The binder covers a patch of the target where β-strands and loops meet, edged by a short helix. The patch mixes exposed aromatic and aliphatic side chains with charged ones of both signs. The target is glycine cleavage system protein H from a Planctomycetota bacterium, and the binder is an antibody Fv made of VH and VL. The structures and the direction of every binding change come from computation; no measurement has confirmed them.

Target: MAGDPPIATPADRHYERTRHVWAHRNADSGRVRIGIDALALESLGELAYVALRATGSSVARGESVGTLEAAKMTSDIATPIAGKIVARNDVVLGDPLAVNREPYGGGWLLELEPSAWEDDAAELVTGSDVAEWAAGEAARIAAEGRLD

Starting design: VH: EVKLHQSGAELVNPGASVKISCKAPGYSVTSQLMEWVKQRPGHGLEWIGEIIAKIDYLNYNEKFKDKATFTADTSSNTAYMQLSSLTSDDSAVYYCAKQLFLYWGQGTTVTVSS VL: DIELTQSPSSMYASLGERVTITCKASQDIGKALNWFQQKPGKSPKTLIYHTDKLEDGVPSRFSGSGSGQDYSLIISSLEFEDMGIYYCLQFREPPFTFGGGTKLELK

Folding the sequences together gives this model.
């Protein structure tokens, strides 16, 4: 019996398979928000500091756009899509725990004007494929936590 | 253990510049956040600023924006801080630190002759 | 800028005494606070990170607590090697700021 992961992974956005950065496109504006999914946050724990690249920067898919600083861990933020950074989430910069509380809502990190959405999105997990991918990743993360 | 290694003490003339190095074996100094701190005798600790060189992320304390310049060299995995237009107020011990000040370098003493 | 006020600025204590050092922030810093010990001629050494987490290799007589604006470092039973200057640091938001220090001396 395939179990839903205990951690939410909404199917209405696109997920990068290994770096766990989600992308959510606003249908009206065409702008894309990115954030860290709840599975990655299970591994990182509570965030202490978020460093984000400046607005106006143009970035390629997979390029680093910042770091997440947890107590004893630093994680790179690799953008799942190419584009121009048009906004940083000031709420998260002033309160990194907003990412932990609402990873898919108020915990978004950057907003981009995409340059190659169709091609980039084709490389991401979305819709009916999310549940199986998320279950696999939850199992991998749990196994890593048991290794000592 | 994480160890940060800084360049040695400097005795310099007023108006000159000095460049302090910081190495972090086992860590990339270009892709990770590096902090810089000043400590004057009897004046406590002051945050100078921080850098992630790979993404051109620079955040200077406004007090130091015209004094300090952060750079890094990928080939040598070395972070640098340059202090310019030195005065006696710049005589201090300077530290690099990583992981939100969890790990500190041994310090570099800069003495500006009068 | 977030101001940190340490108390006391200096103190004398006897071996075996319980020592408490406080750090008050000018605004809520969400437990984004570290404690350091500095010996003469040495760099700061992290004792406590994120308010209450003990750094590896630091004796268990050291502990930290607090929330909001009010934070404390506690040494449960003072030892000779604990003499030095203690600093707090907030990393909630730039510019990051340090407390003024607490000099701990043997009575």
């Amino acid at each position: 019996m395939a179990g839903d992961p205990p951690i939410a992974t909404p199917a209405d956005r696109h997920y990068e398979r290994t770096r766990h950065v989600w992308a959510h496109r606003n249908a009206d504006s065409g702008r894309v928000r990115i954030g860290i999914d709840a599975l990655a946050l299970e591994s990182l724990g509570e965030l202490a500091y978020v460093a984000l690249r400046a607005t106006g920067s143009s970035v390629a898919r997979g390029e680093s756009v910042g770091t997440l600083e947890a107590a004893k861990m630093t994680s790179d933020i690799a953008t799942p899509i190419a584009g121009k950074i048009v906004a940083r989430n000031d709420v998260v910069l002033g309160d990194p725990l907003a990412v932990n509380r609402e990873p898919y809502g108020g915990g978004w990190l950057l907003e981009l004007e995409p340059s190659a959405w169709e091609d980039d999105a084709a490389e991401l997990v979305t819709g009916s494929d999310v549940a199986e991918w998320a279950a696999g990743e939850a199992a991998r993360i749990a196994a890593e936590g048991r290794l000592d | 253990e994480v160890k940060l290694h800084q360049s040695g003490a400097e005795l310099v003339n007023p108006g000159a510049s000095v460049k302090i190095s910081c190495k972090a074996p086992g860590y990339s100094v270009t892709s990770q956040l590096m902090e810089w701190v000043k400590q004057r005798p009897g004046h406590g600790l002051e945050w100078i600023g921080e850098i992630i060189a790979k993404i051109d992320y620079l955040n200077y304390n406004e007090k130091f924006k015209d004094k300090a310049t952060f750079t890094a060299d990928t080939s040598s995995n070395t972070a640098y801080m340059q202090l310019s237009s030195l005065t006696s107020d710049d005589s201090a011990v300077y530290y690099c630190a990583k992981q939100l000040f969890l790990y500190w370098g041994q310090g570099t003493t800069v003495t500006v002759s009068s | 800028d977030i101001e940190l006020t340490q108390s006391p600025s200096s103190m004398y204590a006897s071996l075996g005494e319980r020592v408490t050092i406080t750090c008050k922030a000018s605004q809520d810093i969400g437990k984004a606070l570290n404690w350091f010990q500095q010996k003469p001629g040495k760099s700061p050494k992290t004792l406590i990170y994120h308010t209450d987490k003990l750094e590896d290799g630091v004796p268990s007589r050291f502990s930290g607590s607090g929330s909001g604006q009010d934070y404390s470092l506690i040494i449960s039973s003072l030892e000779f090697e604990d003499m030095g200057i203690y600093y707090c640091l907030q990393f909630r938001e730039p510019p990051f700021t340090f407390g003024g220090g607490t000099k701990l001396e043997l009575k």

Residues are numbered sequentially along each chain. In the starting model, VH packs Leu33 and Leu100 on target Tyr49 and Glu69, and its Glu50 and Tyr57 hydrogen-bond to Tyr49. VL places Glu55 and Asp56 in salt bridges with target Lys72, while its Arg92 pairs with Asp95. Each mutant below is compared with the working design, the best one so far.

### Trial 1: VL Pro94→Phe

Q: VL Pro94 sits in CDR-L3, against the target. What does the swap Pro94→Phe do?

A: It is predicted to destabilize the complex severely, so the working design stays as it was. Pro94 packs on target Tyr49, and the model finds no reliable placement for Phe94. The likely reason is size: a large ring may not fit where compact proline does.

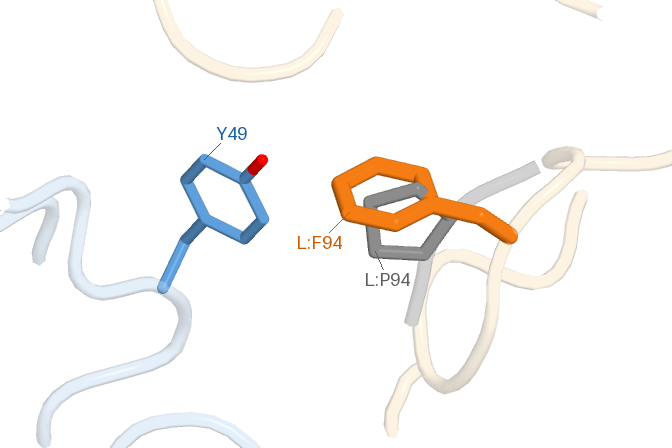
Close-up of VL Pro94→Phe beside target Tyr49, with the old side chain in gray, the new one in orange and the target in blue. These views use one predicted model apiece and draw its polar contacts as dashes; some don't hold up in repeat predictions, and the text doesn't count them.

### Trial 2: VH Tyr57→Phe + VL Phe96→Tyr

Q: One hydroxyl leaves CDR-H2 and another enters CDR-L3. How does the double mutant fare?

A: It is computed to be highly unfavorable, and neither swap is kept. VH Tyr57 hydrogen-bonds to target Tyr49 and packs on Ala51; VL Phe96 packs on Tyr49. Neither replacement is placed with confidence. Phe57 cannot make the old side-chain hydrogen bond, which may contribute, but the two swaps are not separated.

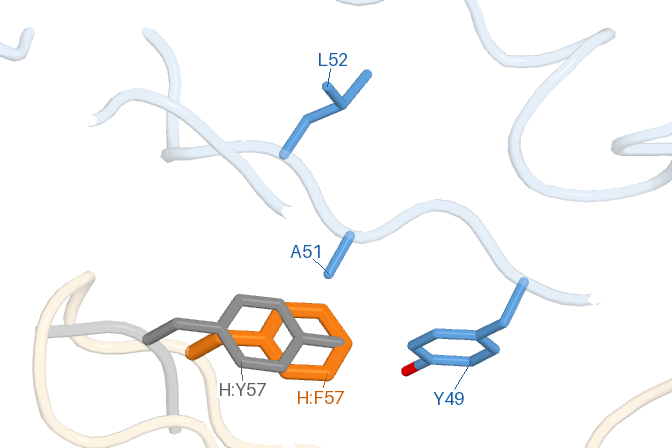
Close-up of VH Tyr57→Phe with target residues Tyr49, Ala51 and Leu52.

### Trial 3: VL Phe91→Met

Q: What happens when the aromatic ring of VL Phe91, in CDR-L3, becomes a flexible thioether chain?

A: The swap is predicted to be neutral and is not adopted. Phe91 packs on target Ala48, while Met91 only grazes it. Elsewhere, VH Gln99 moves its hydrogen bond from the backbone of Lys72 to that of Met73, and VH Leu102 loses its packing on Lys72. The contact at Ala48 is small, which may be why weakening it costs little.

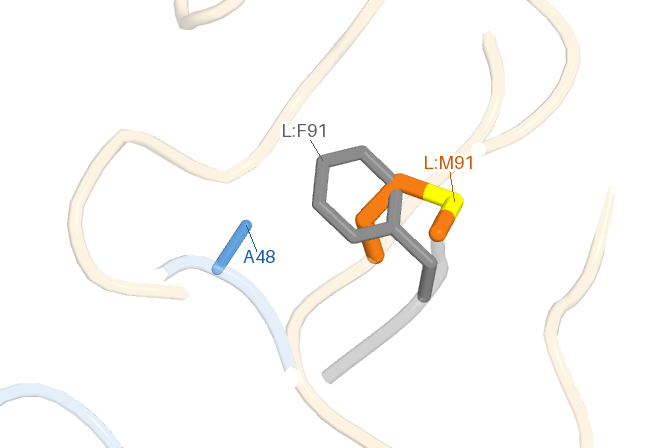
Close-up of VL Phe91→Met next to target Ala48.

### Trial 4: VH Leu100→Pro

Q: VH Leu100 lies in CDR-H3, packed on target Tyr49 and Glu69. Can proline stand in for it?

A: The mutant is predicted to bind more weakly, and Leu100 remains. The modelled binder sits differently on the target, leaving Pro100 with only a marginal contact to Arg146. Proline is smaller and more rigid than leucine, so it may support neither the old packing nor the old loop shape.

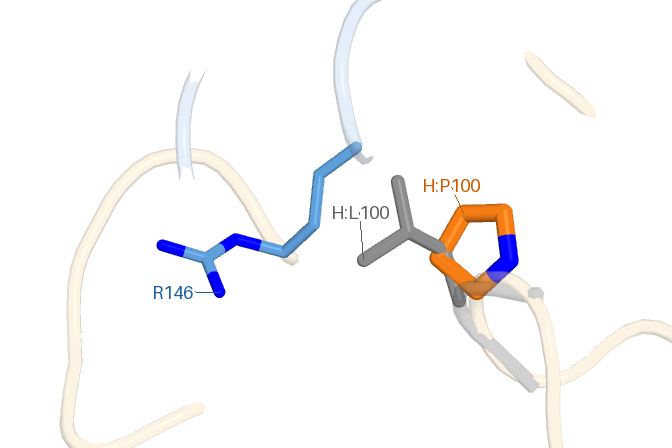
Close-up of VH Leu100→Pro, with the old binder laid onto the new pose and target Arg146 drawn.

### Trial 5: VL His50→Tyr

Q: VL His50, in CDR-L2, packs on target Ala71. What follows from a larger aromatic residue here?

A: The swap is predicted to be beneficial, and Tyr50 joins the working design. It keeps the contact with Ala71 and adds packing on Glu46 and Ala48. The bigger ring plausibly covers more of this surface than histidine does.

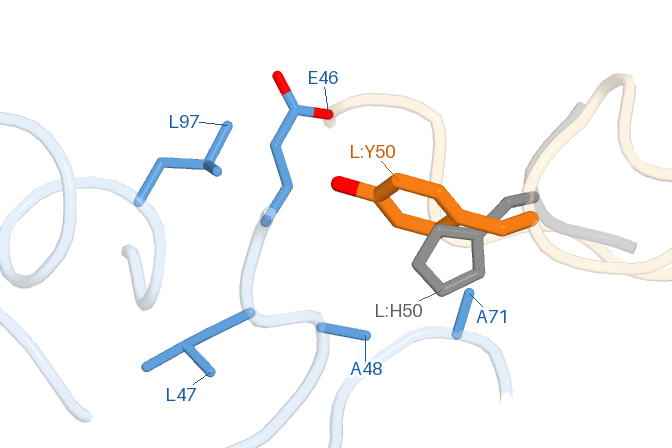
Close-up of VL His50→Tyr with target residues Glu46, Leu47, Ala48, Ala71 and Leu97.

### Trial 6: VL Tyr49→Asp

Q: VL Tyr49 is a framework residue that packs on target Ala71 and Lys72. Could an acid, opposite in charge to Lys72, replace it?

A: No: the mutant is predicted to bind far more weakly, and Tyr49 is retained. The model gives Asp49 no dependable position. Aspartate lacks the ring that covers Ala71 and Lys72, and its charge apparently does not make up for that.

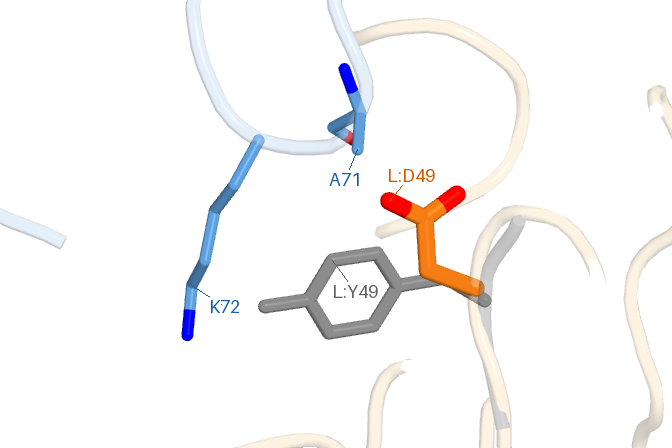
Close-up of VL Tyr49→Asp, with the variant laid onto the earlier design's pose and target residues Ala71 and Lys72 drawn.

### Trial 7: VH Ile52→Leu + VL Pro94→Ala

Q: Two hydrophobic residues give way to two others, one in CDR-H2 and one in CDR-L3. Is the exchange harmless?

A: The pair is predicted to be strongly deleterious, and both original residues stay. VH Ile52 packs on target Thr67; Leu52 touches Ala51, Gly66 and Thr67. VL Pro94 packs on Tyr49, but Ala94 has no lasting contact, and the whole pose shifts. Alanine's small size may leave Tyr49 less covered, though the double mutant cannot say which swap does the damage.

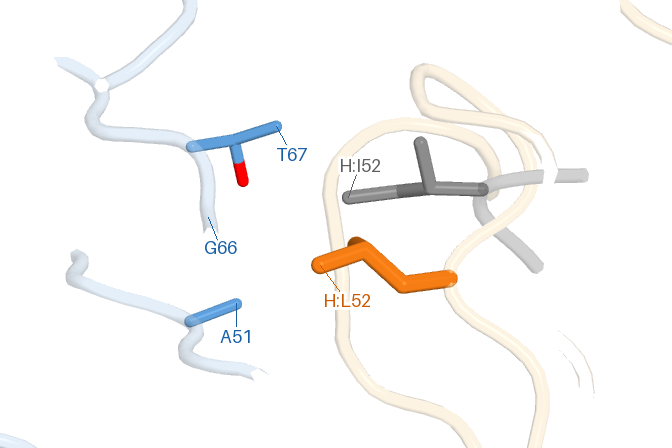
Close-up of VH Ile52→Leu with target residues Ala51, Gly66 and Thr67.

### Trial 8: VH Ile52→Tyr + VL Phe91→Tyr

Q: What if both positions receive tyrosine, which combines a ring with a hydroxyl?

A: This mutant is predicted to bind much more tightly, and both swaps enter the working design. VH Tyr52 still packs on target Thr67 and now hydrogen-bonds to Asp76. VL Tyr91 packs on Ala48 as Phe91 did. Nearby, VH Lys54 packs on Ser64 and forms a salt bridge with Asp76, while VH Ile55 gains packing on Val65. The new polar contacts at Asp76 may account for much of the gain, but the trial does not isolate either tyrosine.

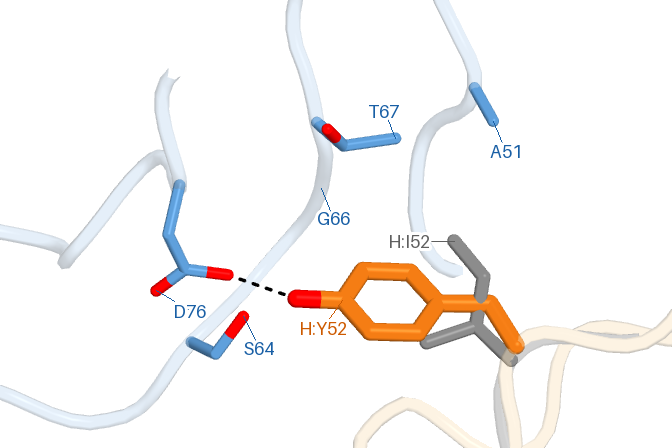
Close-up of VH Ile52→Tyr with target residues Ala51, Ser64, Gly66, Thr67 and Asp76.

### Trial 9: VH Tyr103→Leu

Q: VH Tyr103, in CDR-H3, is at the edge of the interface, barely reaching target Lys72. Does replacing it matter?

A: It does: the swap is predicted to destabilize the complex, and Tyr103 stays. Leu103 has no steady contact with the target. VH Gln99 gains a hydrogen bond to Thr74, while VH Ile55 loses its packing on Arg53. These small changes do not fully explain the result.

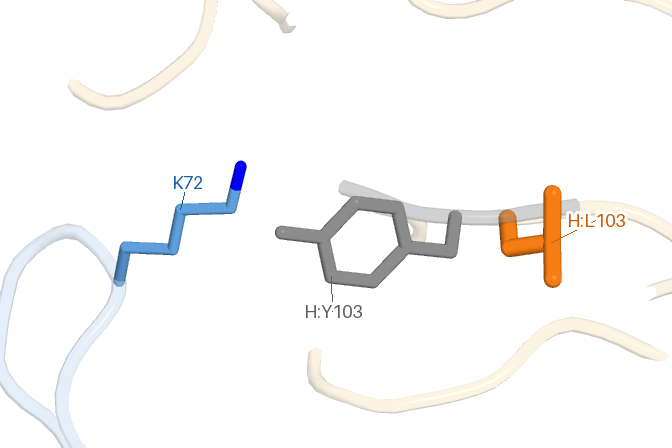
Close-up of VH Tyr103→Leu near target Lys72.

### Trial 10: VL Tyr49→Phe

Q: Back at VL position 49, what if only the hydroxyl is removed and the ring is kept?

A: The mutant is predicted to be about as good as the working design, which keeps Tyr49. Phe49 packs on the same target residues, Ala71 and Lys72. Set beside the aspartate mutant, this suggests that the ring matters more here than the hydroxyl.

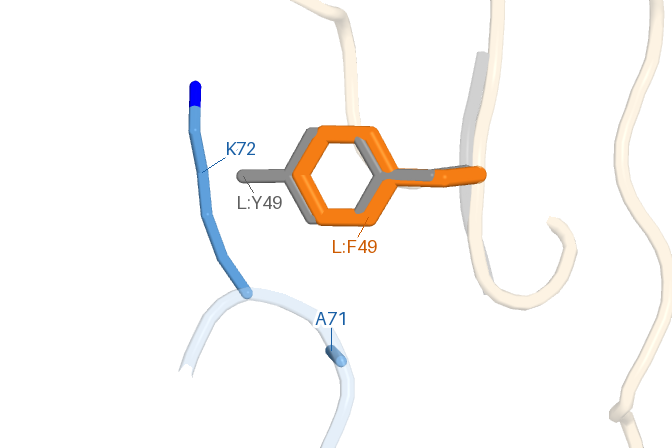
Close-up of VL Tyr49→Phe with target residues Ala71 and Lys72.

### Trial 11: VH Ile55→Ser

Q: VH Ile55, in CDR-H2, packs on target Arg53, Ser64 and Val65. What does a small polar residue do there?

A: It is computed to be favorable, and Ser55 is carried forward. Ser55 keeps its contacts with Ser64 and Val65 but gives up Arg53, which now forms a salt bridge with VH Asp56. VH Lys54 adds packing on Asp76, and VH Tyr57 on Leu52. The smaller side chain may give its neighbors room to make these contacts.

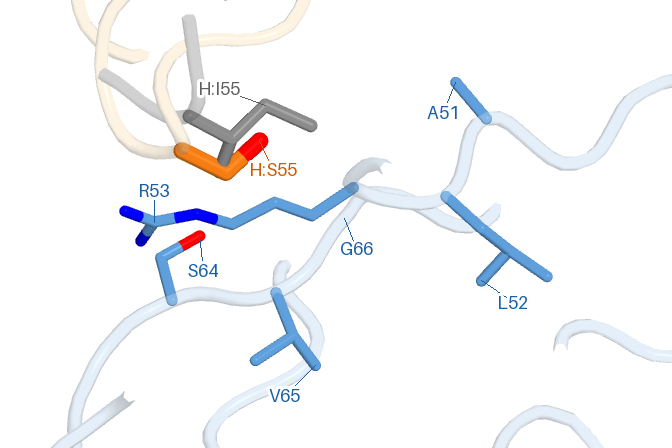
Close-up of VH Ile55→Ser with target residues Ala51, Leu52, Arg53, Ser64, Val65 and Gly66.

### Trial 12: VH Glu50→Leu

Q: VH Glu50, in CDR-H2, both packs on and hydrogen-bonds to target Tyr49. How costly is losing its charge?

A: No clear cost appears: the swap is predicted to be neutral, and Glu50 stays. Leu50 still packs on Tyr49 but cannot hydrogen-bond through its side chain. VH Asn59 gains a hydrogen bond to Tyr49 and VH Tyr57 packs on it, which may compensate.

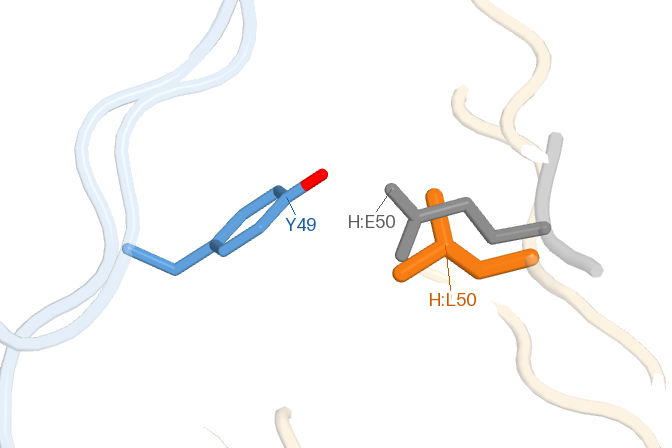
Close-up of VH Glu50→Leu beside target Tyr49.

### Trial 13: VL Ala32→Leu

Q: VL Ala32, in CDR-L1, only just touches target Ala48. Is there room for a larger aliphatic side chain?

A: Apparently not: the mutant is predicted to bind far more weakly, so Ala32 remains. Leu32 has no trustworthy placement in the model. Its extra bulk may crowd a tight spot.

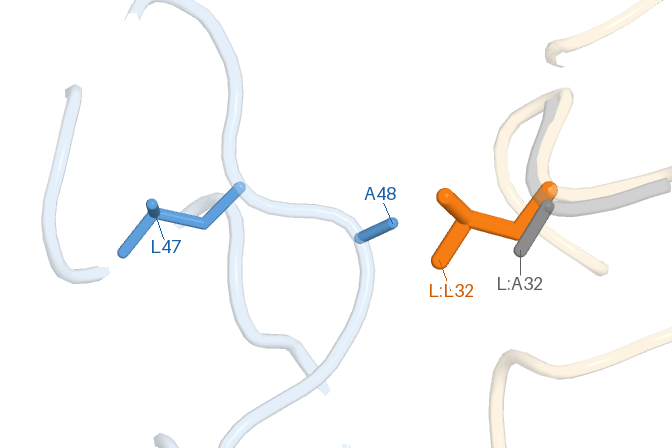
Close-up of VL Ala32→Leu, with the variant laid onto the earlier design's pose and target residues Leu47 and Ala48 drawn.

### Trial 14: VH Ser55→Asp + VL Tyr91→Trp

Q: A negative charge enters CDR-H2 while a bulkier ring enters CDR-L3. What is the combined effect?

A: The combination is computed to be very unfavorable, and neither swap is kept. Ser55 packs on target Ser64 and Val65, and Tyr91 on Ala48; both replacements lack a reliable position. The added charge, the added bulk or both could be at fault, and this mutant cannot tell them apart.

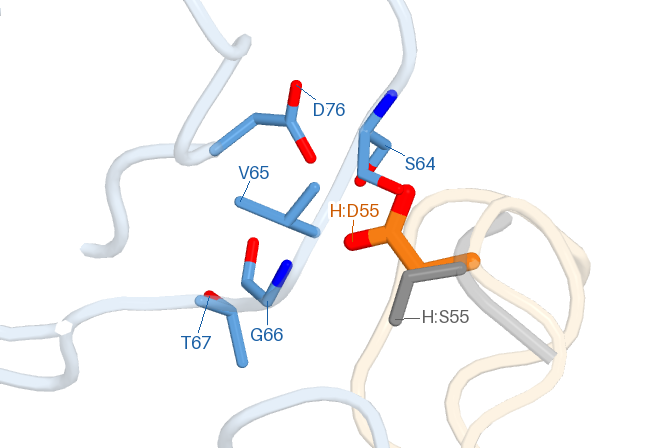
Close-up of VH Ser55→Asp, with the variant laid onto the earlier design's pose and target residues Ser64, Val65, Gly66, Thr67 and Asp76 drawn.

### Trial 15: VL Glu93→Asp

Q: VL Glu93, in CDR-L3, makes a faint contact with target Gly94. Does shortening it by one carbon count?

A: The swap is predicted to be neutral, and Glu93 stays. The shorter Asp93 has no steady contact with the target. Since so little contact existed, little seems to be lost.

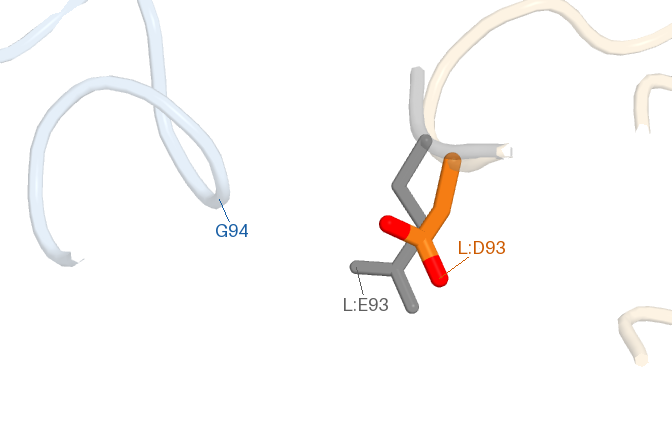
Close-up of VL Glu93→Asp near target Gly94.

### Trial 16: VH Glu50→Ile + VH Lys54→His

Q: Both swaps fall in CDR-H2. What happens when its acid and its lysine are replaced together?

A: The double mutant is predicted to destabilize the complex badly, and both originals are retained. Ile50 has only a slight contact with target Tyr49 and loses Glu50's hydrogen bond. His54 still packs on Ser64 but loses the packing and salt bridge with Asp76. VH Tyr57 now packs on Tyr49 rather than Leu52. Losing the charge pair at Asp76 is a plausible factor, but the two swaps are not separated.

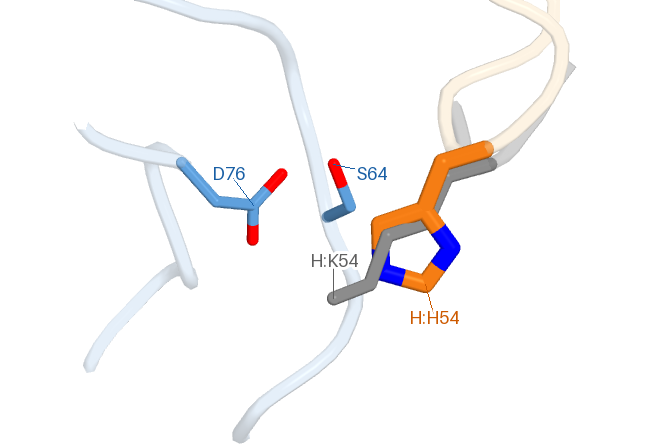
Close-up of VH Lys54→His with target residues Ser64 and Asp76.

### Trial 17: VL Gly30→Ala

Q: VL Gly30, in CDR-L1, has no steady contact with the target. Does one added methyl group change anything?

A: Not noticeably: the mutant is predicted to be neutral, and Gly30 stays. Ala30 makes no steady contact either, which fits a position outside the interface.

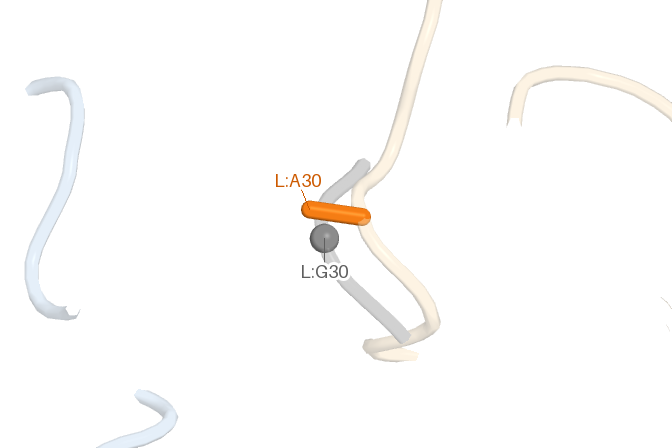
Close-up of VL Gly30→Ala, where no target residue is close enough to be drawn.

### The best design

The overall best is the working design after trial 11, with VH Ile52→Tyr + VH Ile55→Ser and VL His50→Tyr + VL Phe91→Tyr. It is predicted to bind far more tightly than the starting design.

Final design: VH: EVKLHQSGAELVNPGASVKISCKAPGYSVTSQLMEWVKQRPGHGLEWIGEIYAKSDYLNYNEKFKDKATFTADTSSNTAYMQLSSLTSDDSAVYYCAKQLFLYWGQGTTVTVSS VL: DIELTQSPSSMYASLGERVTITCKASQDIGKALNWFQQKPGKSPKTLIYYTDKLEDGVPSRFSGSGSGQDYSLIISSLEFEDMGIYYCLQYREPPFTFGGGTKLELK

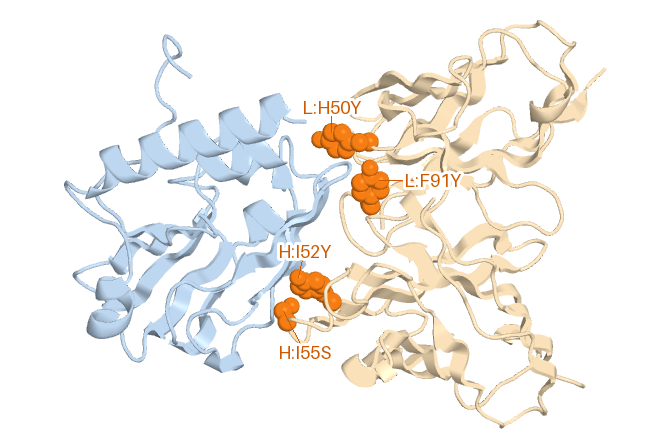
The whole final complex, with the target in pale blue, the binder in pale orange and the side chains that differ from the start as orange spheres.

### What this target wants from a binder

Around target Tyr49, the predictions favor keeping VH Leu100 and VL Pro94: proline at the first is unfavorable, and both mutants at the second fail, although one also carries another swap. VH Glu50 tolerates leucine; its isoleucine mutant fails only alongside a change at Lys54.

Beside Ala71 and Lys72, an aromatic ring suits VL position 49, where phenylalanine matches tyrosine and aspartate does not. Tyrosine at VL position 50 extends this cover toward Glu46 and Ala48. Near Ala48, VL position 91 accepts methionine or phenylalanine about equally, and tyrosine is part of a strongly favored pair. Leucine at VL position 32 is best avoided.

Target Asp76 appears to want a hydrogen-bonding or positively charged partner, roles that VH Tyr52 and Lys54 fill in the final model, though only paired swaps test them. Between them and Arg53, small, uncharged serine is favored at VH position 55, and aspartate there remains suspect because it was tested only with another swap. VH Tyr103 also deserves keeping, even though its contacts do not show why.